The target was FMN-dependent NAD(P)H:quinone oxidoreductase 1 from Pseudomonas aeruginosa.

Target sequence: MSRILAVHASPRGERSQSRRLAEVFLAAYREAHPQARVARREVGRVPLPAVTEAFVAAAFHPQPEQRSLAMQADLALSDQLVGELFDSDLLVISTPMYNFSVPSGLKAWIDQIVRLGVTFDFVLDNGVAQYRPLLRGKRALIVTSRGGHGFGPGGENQAMNHADPWLRTALGFIGIDEVTVVAAEGEESGGRSFEDSCDEAEQRLLALARSA

Starting nanobody, numbered sequentially: EVQLVESGGGLVQPGGSLRLSCAASGFTSSDGMSYWVRQAPGKGLEWVATIFLDSDSTYYVDSVKGRFTISRDNAKKSLYLQMNSLRAEDTAVYYCARIEFGWFGGIFFAAEKDYRGQGTLVTVSS

All structures and binding effects here were computed, not measured.

The first mutant was I99Q, in CDR3. The starting binder had no reliable pose, so I99 had no assignable contacts. Predicted binding after I99Q was weaker. The mutant could not be placed either, leaving the loss unexplained, and the start remained the incumbent, the best design so far.

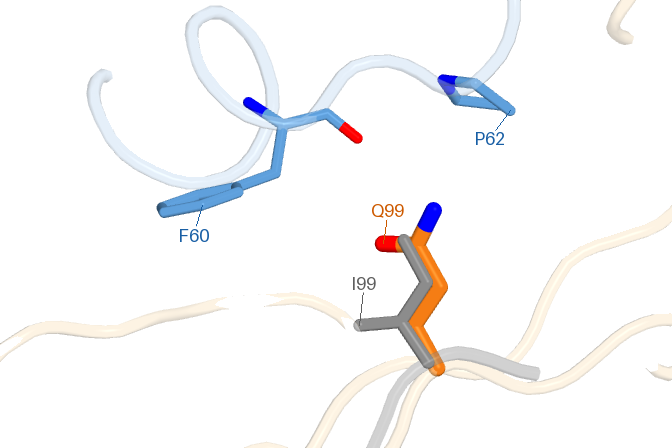
I99Q with target F60 and P62; the old side chain is gray, the new one orange and target residues blue. Only one of the repeated predictions is pictured each time, with dashes for its possible hydrogen bonds; a bond that most other predictions lack is treated as absent in the text.

Y35L+F52V+F108K+F109L replaced four aromatics across the three CDRs, none with known partners. The computed call was worse. Losing aromatic surface may have hurt, but no credible pose emerged to support that idea.

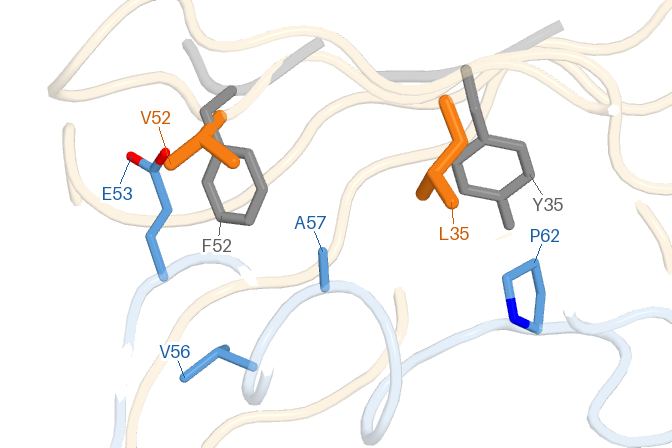
F52V and Y35L with target E53, V56, A57 and P62.

Y59R+I99L+I107V+E112Y changed one CDR2 and three CDR3 residues, their contacts likewise unknown. Introduced into this binder, the set was a predicted setback. The binding geometry stayed uncertain, and no substitution could be singled out.

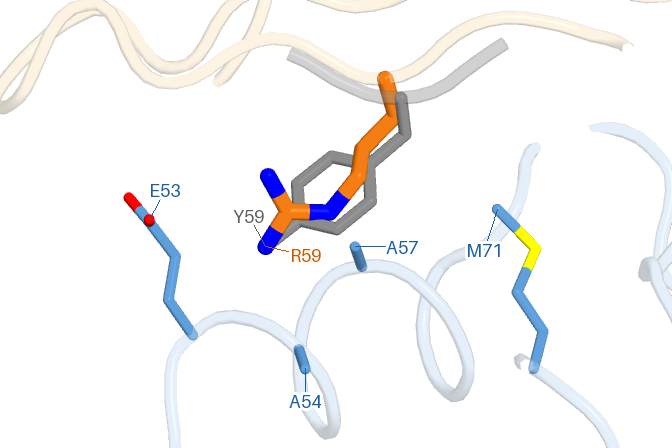
Y59R with target E53, A54, A57 and M71.

Y59W+A110L enlarged side chains in CDR2 and CDR3 of the still unplaced binder. With the pair introduced, binding was expected to weaken. The added hydrophobic bulk brought no dependable pose to interpret.

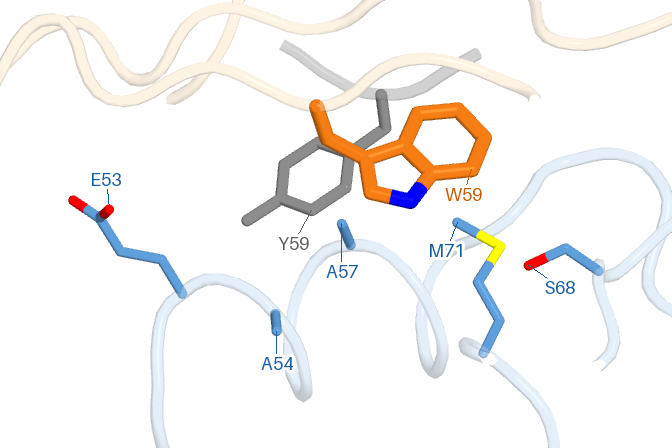
Y59W with target E53, A54, A57, S68 and M71.

F52N+E112F removed a ring from CDR2 and added one to CDR3, at positions without assigned contacts. Incorporating them reduced predicted affinity. Again the complex was too uncertain to say why.

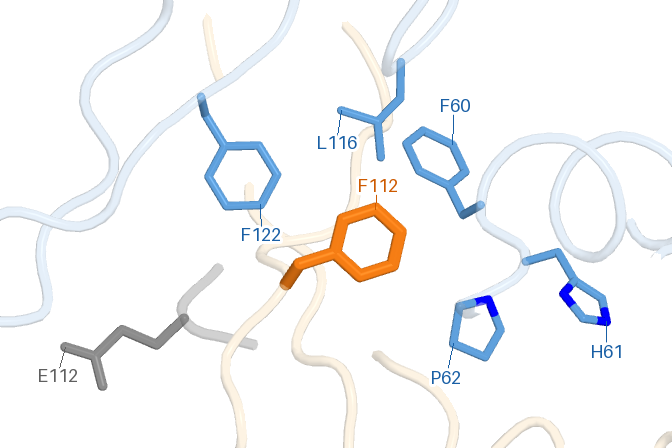
E112F, with the old binder overlaid on the new pose, beside target F60, H61, P62, L116 and F122.

A111G+E112P changed two CDR3 neighbors, also without assigned contacts. When the binder took them on, the result was an improvement in modelled binding, and this mutant became the incumbent. It had a credible pose, although neither G111 nor P112 touched the target consistently. Glycine permits unusual backbone angles and proline restricts them, so the pair may have reshaped the loop to let other residues engage. Their separate contributions were unknown.

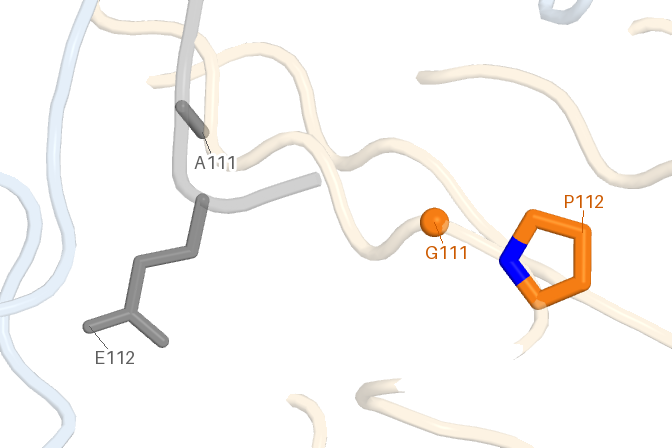
A111G+E112P, with the old binder overlaid on the new pose and no target residue near enough to draw.

Y59Q replaced a CDR2 tyrosine that rested against the target's helical residues A54, A57 and M71. Predicted binding afterward was about the same, so the incumbent stayed. Q59 only grazed target A57 and M71, but binder M33, V37 and L45 gained contacts with target A57, P62 and Q63, respectively. Those gains may have offset the missing ring.

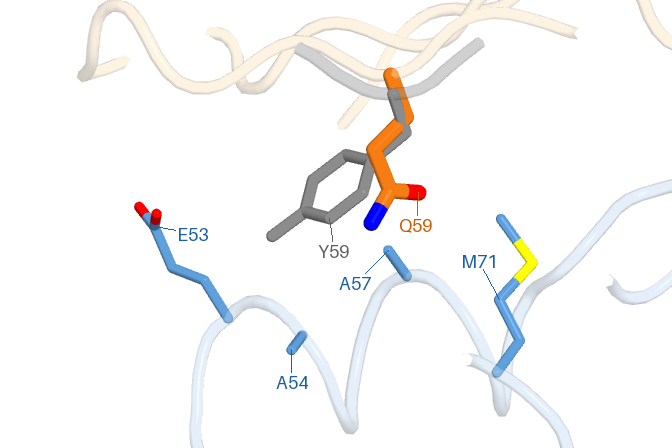
Y59Q with target E53, A54, A57 and M71.

I107A+F108L trimmed two CDR3 residues. I107 had leaned on target F60 and made a backbone hydrogen bond to target Y131, while F108 brushed target A129 and Y131. The computed call was no real difference, and the pair was dropped. The pose shifted: A107 lost steady contact, L108 skimmed target F60, binder F101 also met that ring, and binder F109 reached target V51 and F55. The loop apparently had other hydrophobic residues to compensate with.

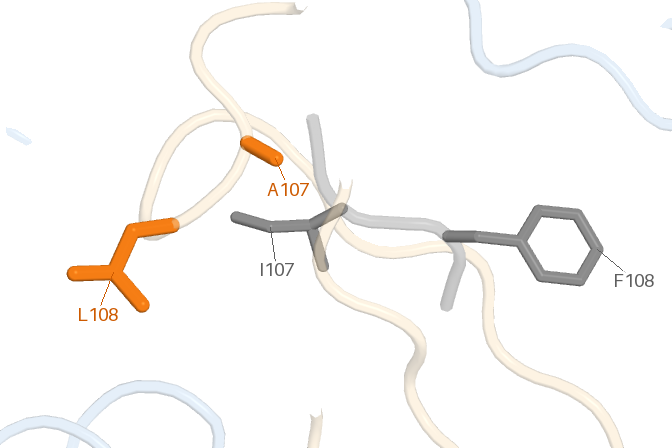
I107A+F108L, with the old binder overlaid on the new pose and no target residue near enough to draw.

F108L+F109G+A110P+K113F altered a loosely engaged part of CDR3. F108 had lightly touched target A129 and Y131, F109 had grazed target F122, and A110 and K113 had no regular partners. In this binder the set was predicted to be neutral, and it was not kept.

In a shifted pose, L108 met target V51, G109 brushed target F60, and F113 skimmed target L124 and A129. P110 sat against target F60 with a backbone hydrogen bond to target Y131, and binder I107 reached target F120 and F173. This looked like an exchange of one arrangement for a comparable one.

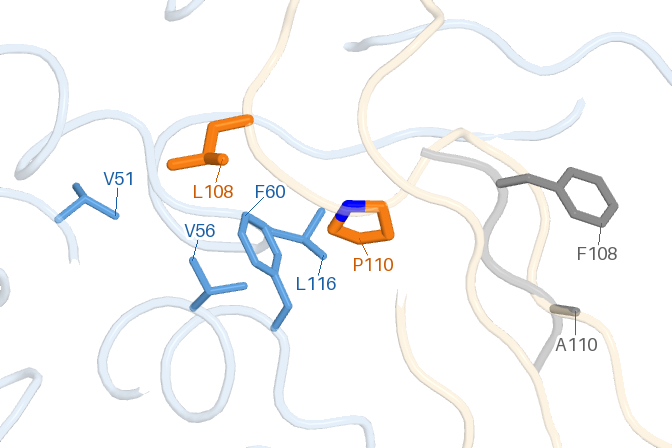
A110P and F108L, with the old binder overlaid on the new pose, beside target V51, V56, F60 and L116.

F52H+F109V replaced a CDR2 ring covering target E53, V56 and A57, and the CDR3 ring grazing target F122. With both introduced, binding was predicted to weaken, and the incumbent stood. H52 kept target E53 and V56 and hydrogen-bonded to the E53 backbone, but lost A57. V109 settled against target F122, and binder M33, Y59 and W103 gained contacts too. These gains did not explain a loss, though histidine may have paid a desolvation cost on this partly nonpolar helix face.

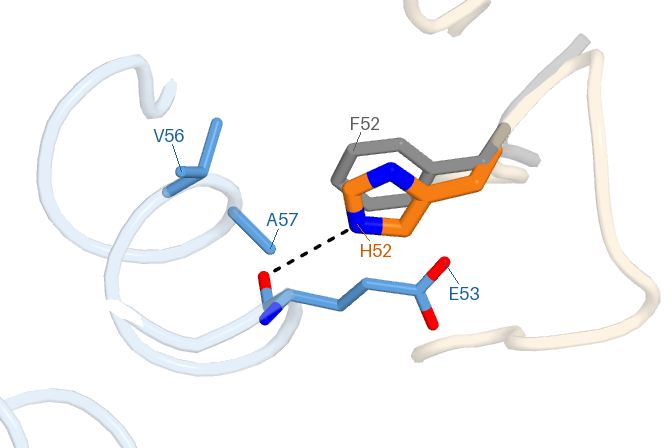
F52H with target E53, V56 and A57.

M33I+S57N+I99V+F108R spanned all three CDRs. M33 had lain against target F60, which I99 only brushed, while S57 hydrogen-bonded to target E53 and F108 skimmed target A129 and Y131. Incorporating the set left predicted affinity essentially unaltered, and it was not carried forward.

I33 and V99 both contacted target F60, N57 kept the bond to target E53, and R108 just reached target F122 and A129. Among other adjustments, binder F101 moved from target V56 to F60. The substitutions probably preserved the relevant chemistry, with aliphatic groups around the ring and a hydrogen-bond donor at the carboxylate.

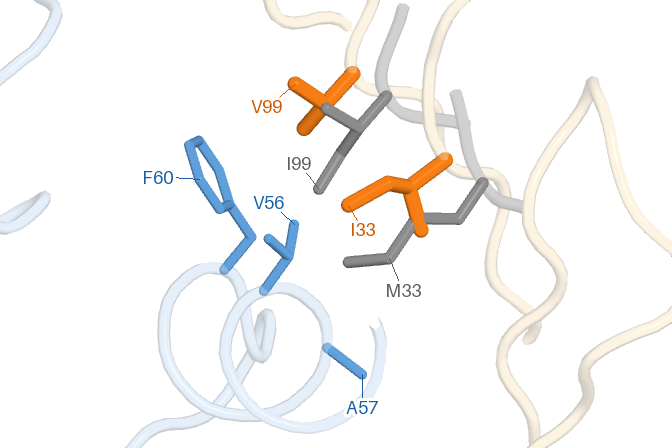
M33I and I99V with target V56, A57 and F60.

S29L+M33W+F109G+D114T changed CDR1 and CDR3. S29 had no steady partner, M33 and D114 lay against target F60 and L124, respectively, and F109 grazed target F122. When the binder took these on, the result was a large predicted loss of binding, and the mutant was discarded. No reliable pose survived. Tryptophan may have been too bulky where methionine and isoleucine had fitted, but the other substitutions could also have contributed.

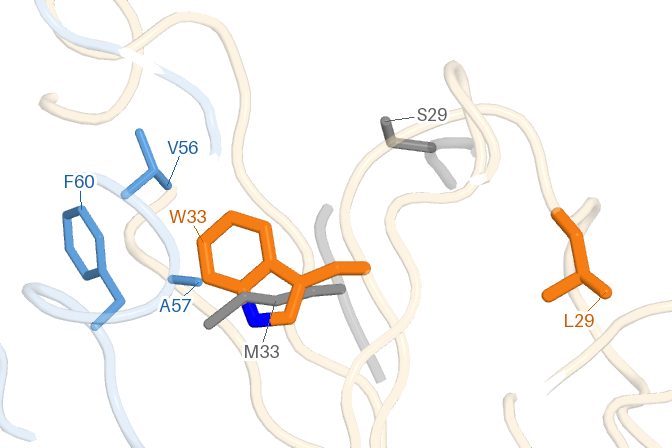
M33W and S29L with target V56, A57 and F60.

E100D+F109G+A110P+K113F changed four CDR3 residues, of which only F109 had even a light contact, with target F122. Predicted binding afterward was stronger, making this the incumbent. P110 rested on target L124, F113 lay against the target loop at P62 and Q63, G109 brushed target F122 and A129, and D100 had no steady partner.

The new packing plausibly helped. However, three of these substitutions had also appeared in a neutral mutant, so adding E100D or retaining F108 apparently mattered too.

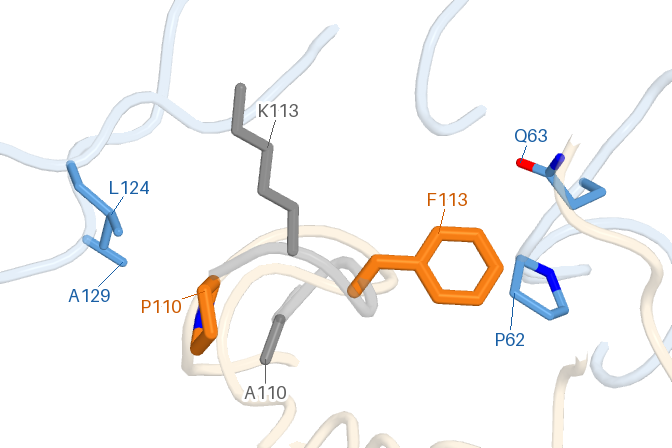
A110P and K113F, with the old binder overlaid on the new pose, beside target P62, Q63, L124 and A129.

G109L added a side chain where the CDR3 glycine had skimmed target F122 and A129. The computed call was probably worse, so glycine stayed. L109 merely grazed target F122. Some contacts formed elsewhere, but binder Y35 and I107 lost interactions with target F60, and binder Y59 lost target M71. Leucine may have disturbed a loop shape that glycine allowed while adding little packing itself.

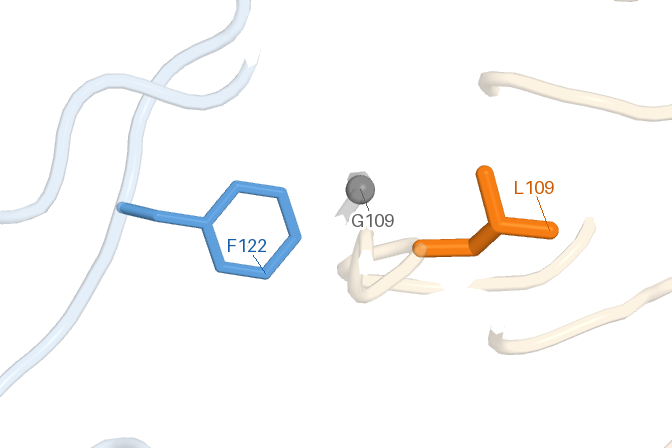
G109L, with the old binder overlaid on the new pose, beside target F122.

Y35F removed the hydroxyl from a CDR1 tyrosine that sat against target P62 and hydrogen-bonded to the backbone of target F60. Introduced alone, it was a predicted improvement and gave the new incumbent. F35 kept the proline contact without the hydrogen bond, and binder I107 came off target F60. The ring was probably the useful part, since a buried hydroxyl can cost more in lost hydration than its bond repays.

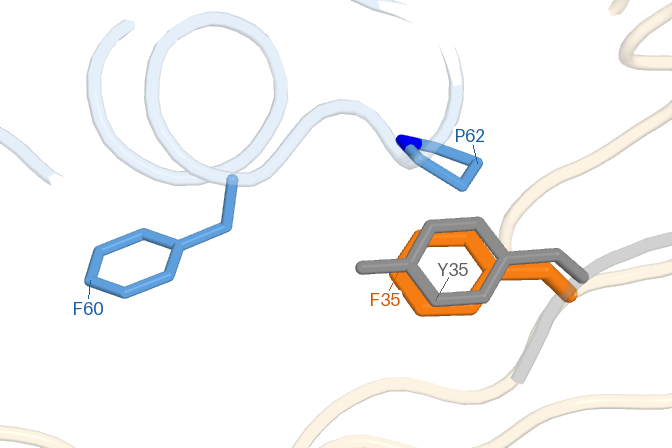
Y35F with target F60 and P62.

Y59K+I99M replaced the CDR2 ring lying on target A57 and M71 and the CDR3 isoleucine against target F60. With the pair introduced, binding was expected to weaken sharply, and the incumbent held. The mutant could not be placed with confidence. Lysine may have put a charge on a nonpolar patch that had tolerated neutral glutamine, or methionine may have fitted less well than branched isoleucine or valine.

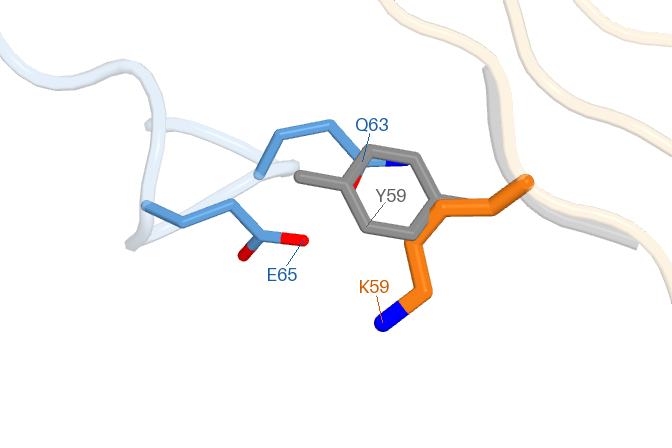
Y59K, with the old binder overlaid on the new pose, beside target Q63 and E65.

P110A+P112V replaced two CDR3 prolines that by then both contacted target F122, with P110 also on target F60. Incorporating the pair did not appreciably alter predicted affinity, so the prolines stayed. A110 held target F122, V112 met target P62, and binder M33, V37 and W47 gained packing. Other small nonpolar residues could apparently stand in for proline here.

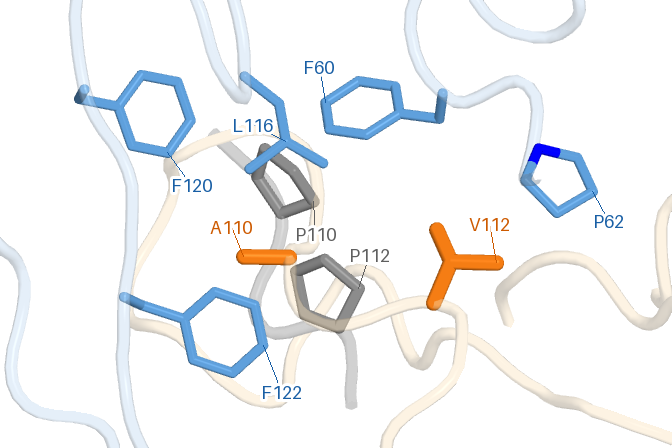
P110A+P112V, with the old binder overlaid on the new pose, beside target F60, P62, L116, F120 and F122.

The best design overall carried Y35F+E100D+F109G+A110P+A111G+E112P+K113F. It was predicted to bind far better than the start, with moderate confidence in the modelled interface.

Final sequence: EVQLVESGGGLVQPGGSLRLSCAASGFTSSDGMSFWVRQAPGKGLEWVATIFLDSDSTYYVDSVKGRFTISRDNAKKSLYLQMNSLRAEDTAVYYCARIDFGWFGGIFGPGPFDYRGQGTLVTVSS

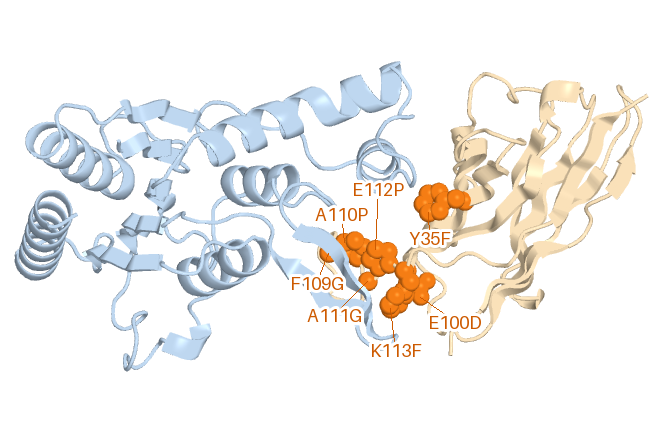
The final complex, with the target pale blue, the binder pale orange and side chains that differ from the start as orange spheres.

The predictions favored a mostly hydrophobic surface around target F60 and P62. Binder M33, I99 and P110 surrounded the former, with moderately sized aliphatic residues suiting 33 and 99, while phenylalanine beat tyrosine at 35 against the latter. Binder aromatics F52, Y59 and F101 covered the helical patch of target V56, A57 and M71, and the small donors S55 and S57 bonded to target E53.

In CDR3, W103 and F104 met target F173 and Y131, and P110 and P112 met target F122. Framework L45 and W47 made backbone hydrogen bonds to target Q66, with W47 also against target H61, P62 and M71.

Loop shape seemed to matter too, with the models favoring a CDR3 carrying G111, compact nonpolar residues at 110 and 112, and probably glycine at 109. They argued against great bulk at 33, a polar residue at 52 and positive charge at 59, although each of those cautions came from mutants with several substitutions.